Side-chain replacements in a minibinder against a bacterial PTS EIIA domain

The target is a bacterial PTS EIIA type-2 domain-containing protein, from a family associated with the phosphotransferase system for sugar uptake. Its site combines a helical face with neighbouring loops and the start of the chain.

Target sequence: MKMDFGVFPVQLSDYLSENLIFLDLDADDKYHAFKTMVARMAKQNVIAEPATFLNEVIARENIEPTCIGRGIALPHTRTLCVKKPIIAFARTNQSISFTQTRNDGVQLIFMMGTPKDEANQYLQILARLCRLLRRSEFREKLLTASSPKEILKLFDEFDTPLN

The starting design is a helical minibinder of 77 residues: SKLIERTRKNIETFLNILLALRPGKGKKLREEFDKIFEGPPTPEALIKFLKKMKKAFKDYEEIQKAIDKLIRELKKQ

Here is the predicted structure of the unmutated complex.
Amino acid sequence: MKMDFGVFPVQLSDYLSENLIFLDLDADDKYHAFKTMVARMAKQNVIAEPATFLNEVIARENIEPTCIGRGIALPHTRTLCVKKPIIAFARTNQSISFTQTRNDGVQLIFMMGTPKDEANQYLQILARLCRLLRRSEFREKLLTASSPKEILKLFDEFDTPLN
Amino acid sequence: SKLIERTRKNIETFLNILLALRPGKGKKLREEFDKIFEGPPTPEALIKFLKKMKKAFKDYEEIQKAIDKLIRELKKQ
């Protein structure tokens, strides 16, 4: 099967759930944010070994900060701790610097875990997520949304194959 | 040219993936790519860029195959 990165047969909201959307996350720095996010993800029984998963995310982040600009970071790891691709989203109350030498001002964190025998579908999800996140209207609405349900509706609205 | 525009759209997708996986490299390659489109792009400039991008995806064979297909199509011009 040839990979077609311009076609996405499922909605991004199929990979997000209300229980993995954490609005108004209070954190002093990126590591506090990661610890909080993983603790909440663990309560949803989507991570086999939460401490191991957190350490893997931190190790990846320390190789190269995962801030991508525009207030966004994508902390991630390939891991035995998950059985399928998962995405957790957090919006922080304050801007968090992901680097020591510049103000990157991250408030939108998408934490991702993928099985080590990664399926091609996960790369297609990342491509589509980043494409949406380049749109300033979408980012502004993520910053002001009032509930996890509204976040899911925004993904449904902006992530249409016909638009 | 349809091939140039199709190549551009595919590179945009690859840059978005690379940005997510390796933000530093993704940002650098995005900057280089944007310079190619400051004027009319040539197939030769796109092929050179695609070869650099392929190296950035050394662990992702299916992306490498997609890049190779684009390079082959551009060489037919």

All structures and outcomes here are computed, and none has been tested in the laboratory. Each candidate is built from the current lead and compared with it. Replaced residues always belong to the binder, and the residues they touch belong to the target.

The first candidate changes Asn16 to Asp, Gly24 to Arg and Arg30 to Trp. Asn16 rests on the target's Ala127 and Cys130, Gly24 forms a backbone hydrogen bond with Glu64, and Arg30 lies near the like-charged Arg134. Predicted affinity rises sharply, and all three replacements pass into the current lead. Asp16 keeps the old contacts and adds a salt bridge to Arg134, Trp30 lies against that arginine, and Arg24 retains the backbone bond. Relieving charge repulsion probably helps, although the credit cannot be divided.

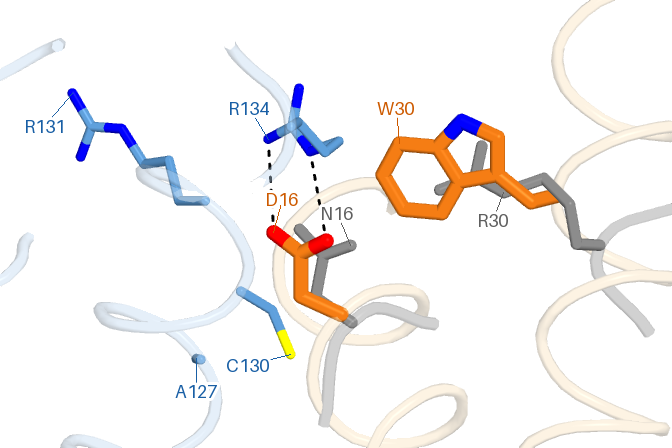
Asn16 to Asp and Arg30 to Trp near the target's Cys130 and Arg134, with old side chains gray, new ones orange and target residues blue. In every panel, a dashed line is a polar contact in that particular model; the description keeps to bonds found in a majority of the models.

The next changes Asn10 to Asp, Phe14 to Trp and Pro23 to Ser. Asn10 grazes the target's Phe5 and Gly6, Phe14 meets Phe5, and Pro23 nestles against Glu64, Thr66, Cys67 and Ile68. Computed binding goes down steeply. Asp10 and Trp14 find no lasting partner, while Ser23 exchanges the proline's packing for hydrogen bonds to Glu64 and Pro65. These exposed bonds may be poor compensation for the lost packing.

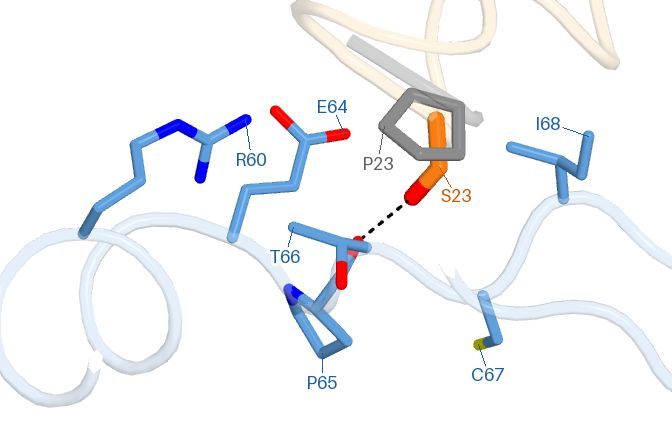
Pro23 to Ser beside the target loop from Glu64 to Ile68.

Asn10 to Gln is then combined with Ile17 to Val and Leu21 to Gln. Ile17 sits among the target's Phe5, Leu123 and Ala127, while Leu21 touches Tyr122 and bonds through the backbone to Arg60. The candidate is a poorer predicted binder. Gln10 has no stable contact, and Gln21 adds a hydrogen bond to Tyr122, but the shorter Val17 loses Phe5 and only brushes the other two. Looser hydrophobic packing is a plausible cause.

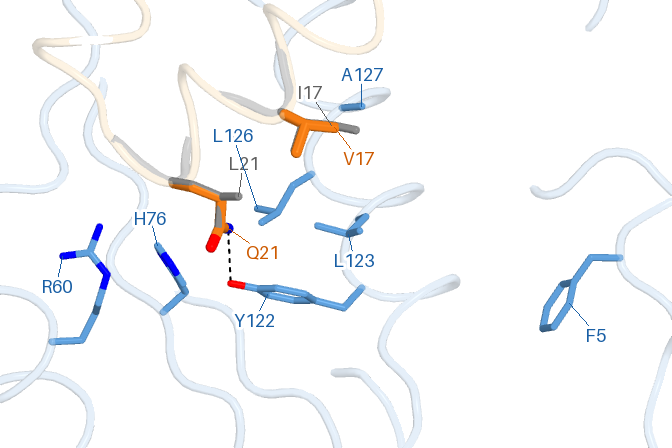
Leu21 to Gln and Ile17 to Val with the target's Phe5, Arg60, Tyr122, Leu123 and Ala127.

Another candidate changes Phe57 to Leu and Tyr60 to Trp. Phe57, in the third helix, has no persistent target contact, and Tyr60, in the following loop, leans on Leu123. This pair is predicted to strengthen binding, and both replacements join the current lead. Leu57 also stays off the target, whereas Trp60 covers Tyr122 as well as Leu123. The broader ring is the likelier contributor, though Leu57 could act through the binder's fold.

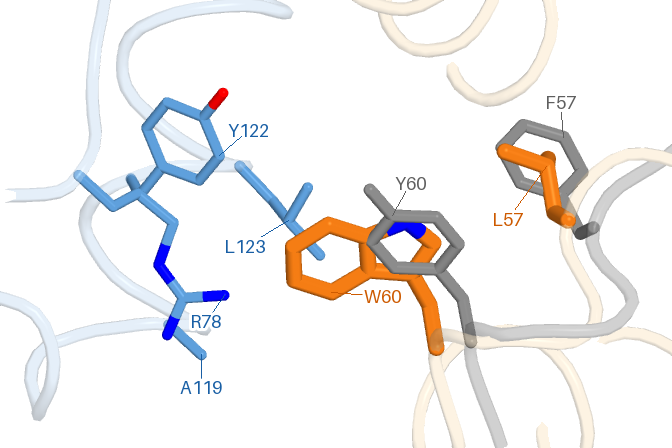
Tyr60 to Trp and Phe57 to Leu, shown with the target's Tyr122 and Leu123.

Asn10 to Lys comes with Leu19 to Glu. Asn10 now has no regular partner, and Leu19 lies against the target's Ile68. The candidate ranks far lower, and the model cannot place it reliably on the target. A charged carboxylate would be an unsuitable neighbour for isoleucine, but Lys10 may share the blame.

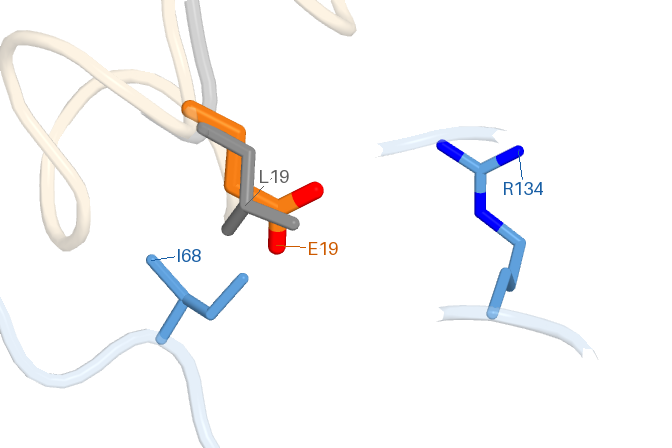
Leu19 to Glu near the target's Ile68 and Arg134.

The following candidate changes Lys9 to Phe, Glu44 to Lys and Trp60 to Tyr. Lys9 skims the target's Asn163, Glu44 is away from the interface, and Trp60 spans Tyr122 and Leu123. Predicted affinity falls. Phe9 reaches Arg131 and Leu162, and Lys44 finds no partner. Tyr60 keeps only Leu123, which the binder's Ile63 no longer packs against, so reduced coverage of this patch may outweigh the new contacts.

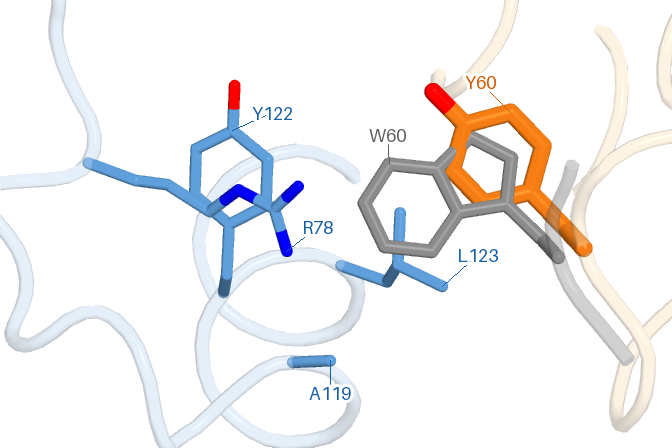
Trp60 to Tyr beside the target's Ala119, Tyr122 and Leu123.

Lys9 to Arg is paired with Asp16 to Asn, altering the light touch on the target's Asn163 and the residue that bridges to Arg134. Computed binding is essentially unchanged, and the current lead stays. Arg9 brushes Leu162, and Asn16 still sits on Ala127 and Cys130, without the salt bridge. Unless Arg9 compensates, that bridge seems to contribute little, which points to the other replacements in the first candidate.

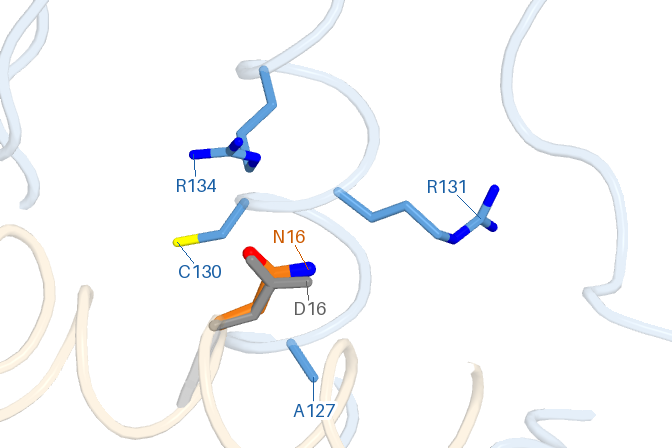
Asp16 to Asn with the target's Ala127, Cys130 and Arg134.

Thr7 to Val next accompanies Lys9 to Phe and Trp60 to Tyr. Thr7 has no consistent contact, Lys9 is at the rim by the target's Asn163, and Trp60 covers Tyr122 and Leu123. The candidate ranks lower. Val7 stays clear and Phe9 meets Gly6 and Leu162, while Tyr60 again misses Tyr122 and the binder's Ile63 again loses Leu123. This supports tryptophan at position 60, although both returns to tyrosine also carry Phe9.

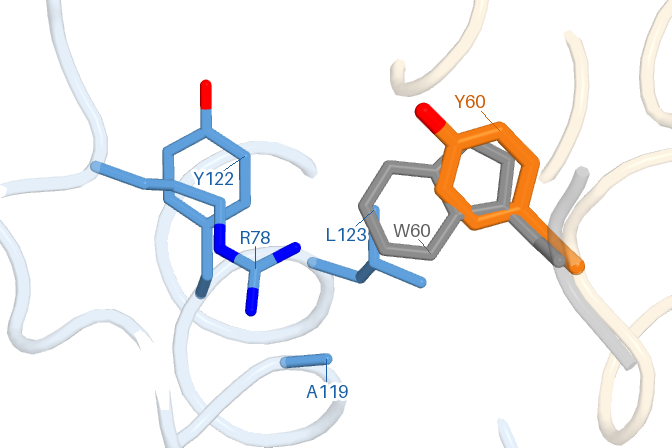
Trp60 to Tyr, drawn with the target's Arg78, Tyr122 and Leu123.

A further candidate changes Asn10, which makes no stable contact, to Thr, and Ala20, which sits on the target's Leu126, to Met. The pair is predicted to weaken binding greatly, and no dependable complex emerges. Methionine may be too long for the space that alanine fills, though the effect of Thr10 is not separated.

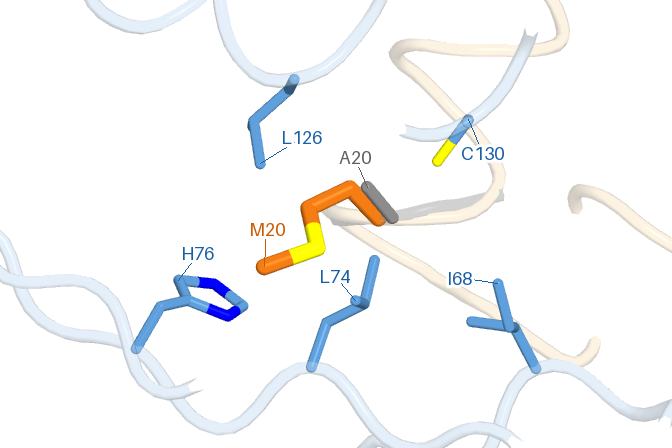
Ala20 to Met, overlaid on the current lead's pose, near the target's Ile68, Leu74 and Leu126.

Pro23 to Val is tried with Ile63 to Met. Pro23 fits against the target's Glu64, Thr66 and Ile68, and Ile63 against Leu123. The result is a much poorer predicted binder whose position is uncertain. Both new residues are hydrophobic, so shape may be what matters, whether proline's rigid ring or isoleucine's branching.

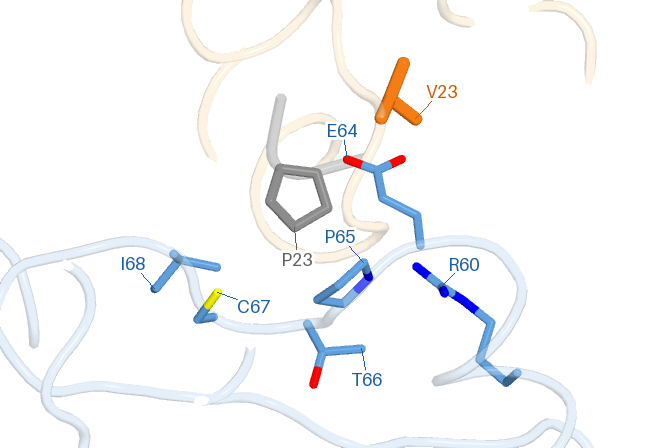
Pro23 to Val, superimposed on the current lead's pose, by the target's Glu64, Thr66 and Ile68.

Three aromatic replacements follow: Thr13 to Phe, Ile17 to Tyr and Lys27 to Trp. Thr13 touches the target's Phe5, Ile17 meets Phe5, Leu123 and Ala127, and Lys27 lies along Ile68. Predicted affinity falls steeply, with no convincing placement of the binder. Large rings at positions already in contact could crowd the two surfaces apart.

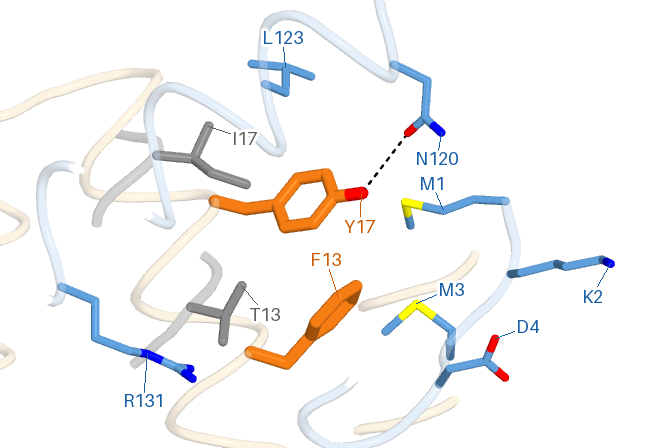
Ile17 to Tyr and Thr13 to Phe with the target's Met1 to Asp4, Leu123 and Arg131.

The next candidate changes Asp16 to Tyr and Arg24 to Tyr. Asp16 contacts the target's Ala127, Cys130 and Arg134, while Arg24 rests on Glu64 and bonds to it through the backbone. Computed binding goes down a long way. Tyr16 gives up the salt bridge but packs more widely, including on Arg131 and Arg134, and Tyr24 keeps only the backbone bond. Since Asn16 appears tolerated, bulk at position 16 or the loss of Arg24 is a likelier cause than the missing bridge.

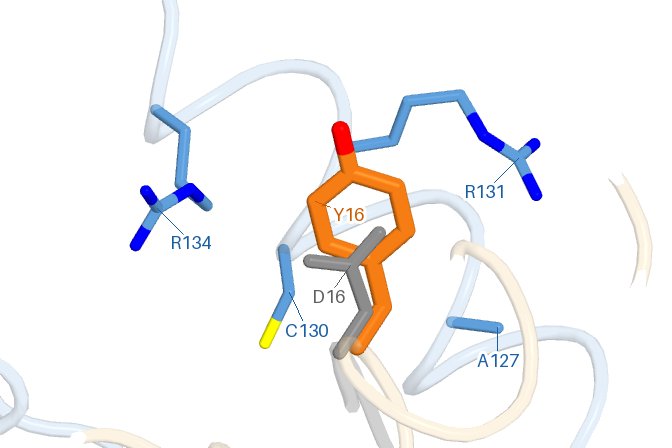
Asp16 to Tyr among the target's Ala127, Cys130, Arg131 and Arg134.

Ile17 to Glu is combined with Glu62 to Met and Ile63 to Phe. Both isoleucines touch the target's Leu123, Ile17 also meets Phe5 and Ala127, and Glu62 brushes Lys2, Met3 and Asn120. This candidate ranks far lower and yields no trustworthy pose. Burying a charge at position 17 would be costly, and Phe63 may add crowding.

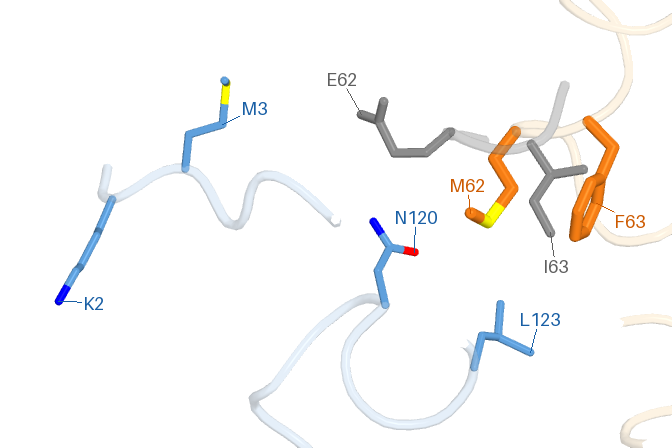
Glu62 to Met and Ile63 to Phe near the target's Lys2, Met3, Asn120 and Leu123.

Another changes Asn10 to Met, Pro23 to Gln and Lys69 to Tyr. Of these only Pro23 has regular partners, the target's Glu64, Thr66 and Ile68. Predicted affinity drops heavily, and the binding arrangement is unresolved. A flexible, polar glutamine may not reproduce proline's compact fit, though the other replacements could act indirectly.

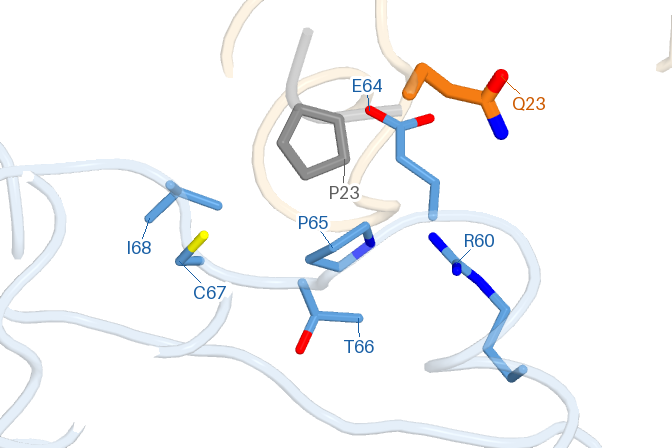
Pro23 to Gln, set on the current lead's pose, beside the target's Glu64 to Ile68.

Ile17 to Lys comes with Lys25 to Arg. Ile17 occupies the patch formed by the target's Phe5, Leu123 and Ala127, and Lys25 has no lasting contact. Together they are predicted to weaken binding substantially. Lys17 holds only Leu123, and Arg25 grazes Glu64. Neighbouring contacts shift, with the binder's Thr13 leaving Phe5 and its Leu21 moving from Leu126 to Leu123, which suggests that the helix reseats around an ill-suited charge.

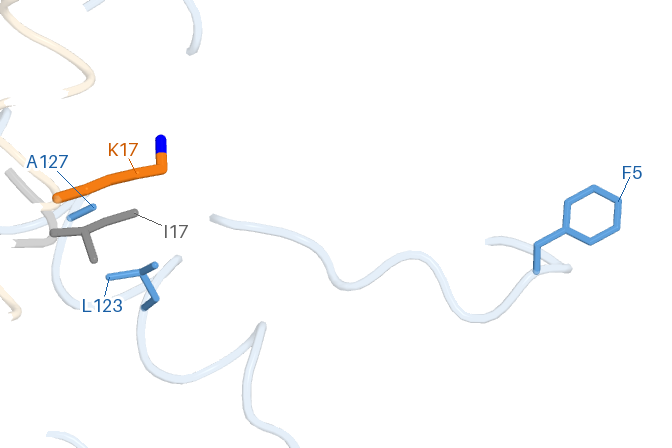
Ile17 to Lys with the target's Phe5, Leu123 and Ala127.

Pro23 to His is paired with Glu62 to Asp. Pro23 lies against the target loop carrying Glu64, Thr66 and Ile68, and Glu62 lightly touches Lys2, Met3 and Asn120. The candidate is a far poorer predicted binder, with no well-defined complex. Shortening a peripheral acid is a modest change, so suspicion falls mainly on the loss of proline.

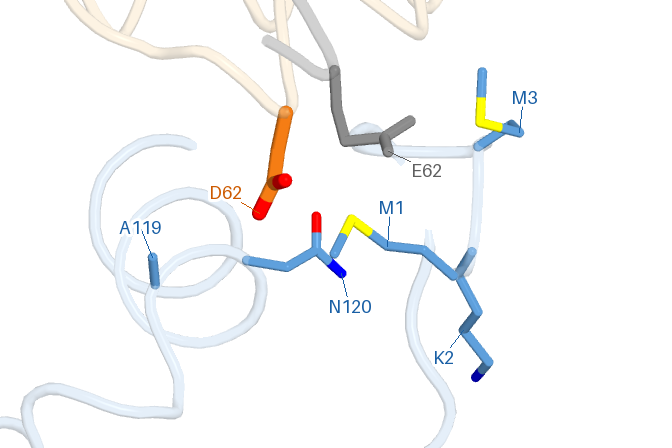
Glu62 to Asp near the target's Lys2, Met3 and Asn120.

The following candidate changes Glu12 to Asn and Arg24 to Ala. Glu12 just reaches the target's Arg134, and Arg24 both packs against and bonds to Glu64. Computed binding goes down markedly. Yet Asn12 gains hydrogen bonds and packing with Arg134, and Ala24 keeps both kinds of contact with Glu64, although the binder's Ile17 loses Phe5. The contacts do not readily explain so large a fall, but each replacement removes a charge opposite to that of its target neighbour.

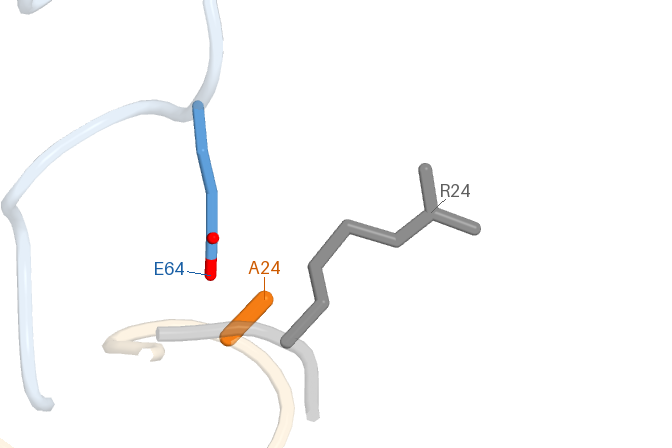
Arg24 to Ala beside the target's Glu64.

Ile17 to Gln is tried with Lys69 to Tyr. Ile17 meets the target's Phe5, Leu123 and Ala127, while Lys69 is off the interface. The candidate ranks much lower. Tyr69 finds no partner and Gln17 retains only Ala127, while the binder's Leu21 trades Leu126 for Leu123 and its Arg24 and Ile63 lose packing. Even an uncharged polar side chain seems unsuited to this patch.

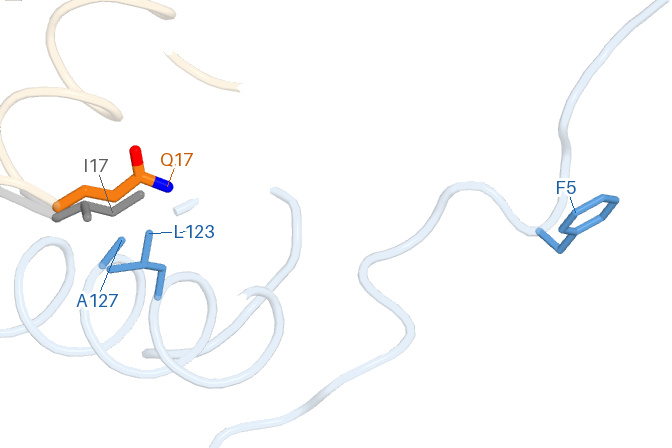
Ile17 to Gln among the target's Phe5, Leu123 and Ala127.

Lys9 to Tyr is combined with Lys25 to Phe. Lys9 skims the target's Asn163, and Lys25 has no regular partner. Predicted affinity falls greatly, and the model settles on no reliable pose. The sparse original contacts do not account for this, although exchanging surface charges for rings might disturb the binder itself.

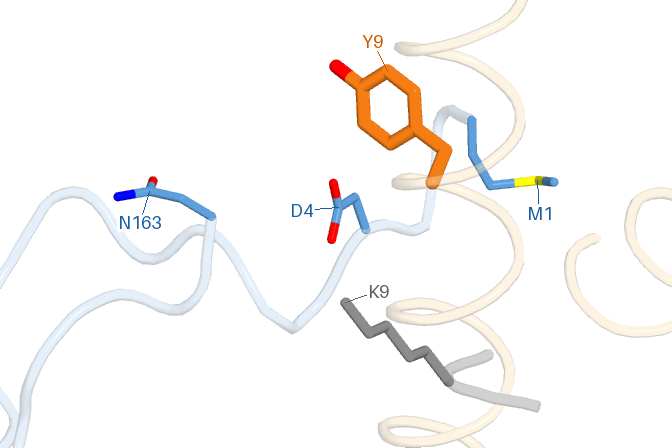
Lys9 to Tyr, overlaid on the current lead's pose, near the target's Met1, Asp4 and Asn163.

The best design overall is the fourth candidate, which carries Asn16 to Asp, Gly24 to Arg, Arg30 to Trp, Phe57 to Leu and Tyr60 to Trp. It is a far better predicted binder than the starting design, and its interface is modelled with confidence.

Its sequence is: SKLIERTRKNIETFLDILLALRPRKGKKLWEEFDKIFEGPPTPEALIKFLKKMKKALKDWEEIQKAIDKLIRELKKQ

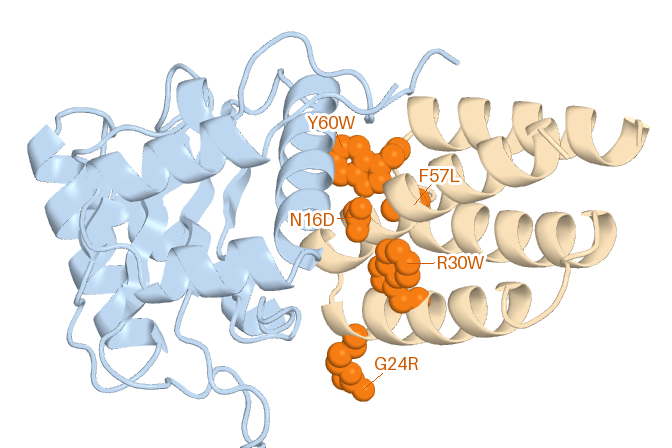
The final complex, with the target pale blue, the binder pale orange and side chains that differ from the start as orange spheres.

The predictions favor a closely fitted hydrophobic centre, though replacements made in groups leave each individual assignment an inference. Binder position 17 suits isoleucine against the target's Phe5, Leu123 and Ala127, and every smaller, aromatic, polar or charged alternative appears in a lower-ranked candidate. Around it, the binder's Thr13 meets Phe5, its small Ala20 and its Leu21 cover Leu126, and its Trp60 and Ile63 extend the packing over Tyr122 and Leu123. At the target's loop, the predictions favor the binder's Leu19 and Lys27 on Ile68, a compact proline at position 23, and arginine at 24 beside Glu64. Near the target's Arg134, they favor aspartate or asparagine at binder position 16 and tryptophan rather than a positive charge at 30. They argue against polar groups in the hydrophobic centre, extra bulk where the fit is already close, and trading established packing for new hydrogen bonds or contacts at the rim.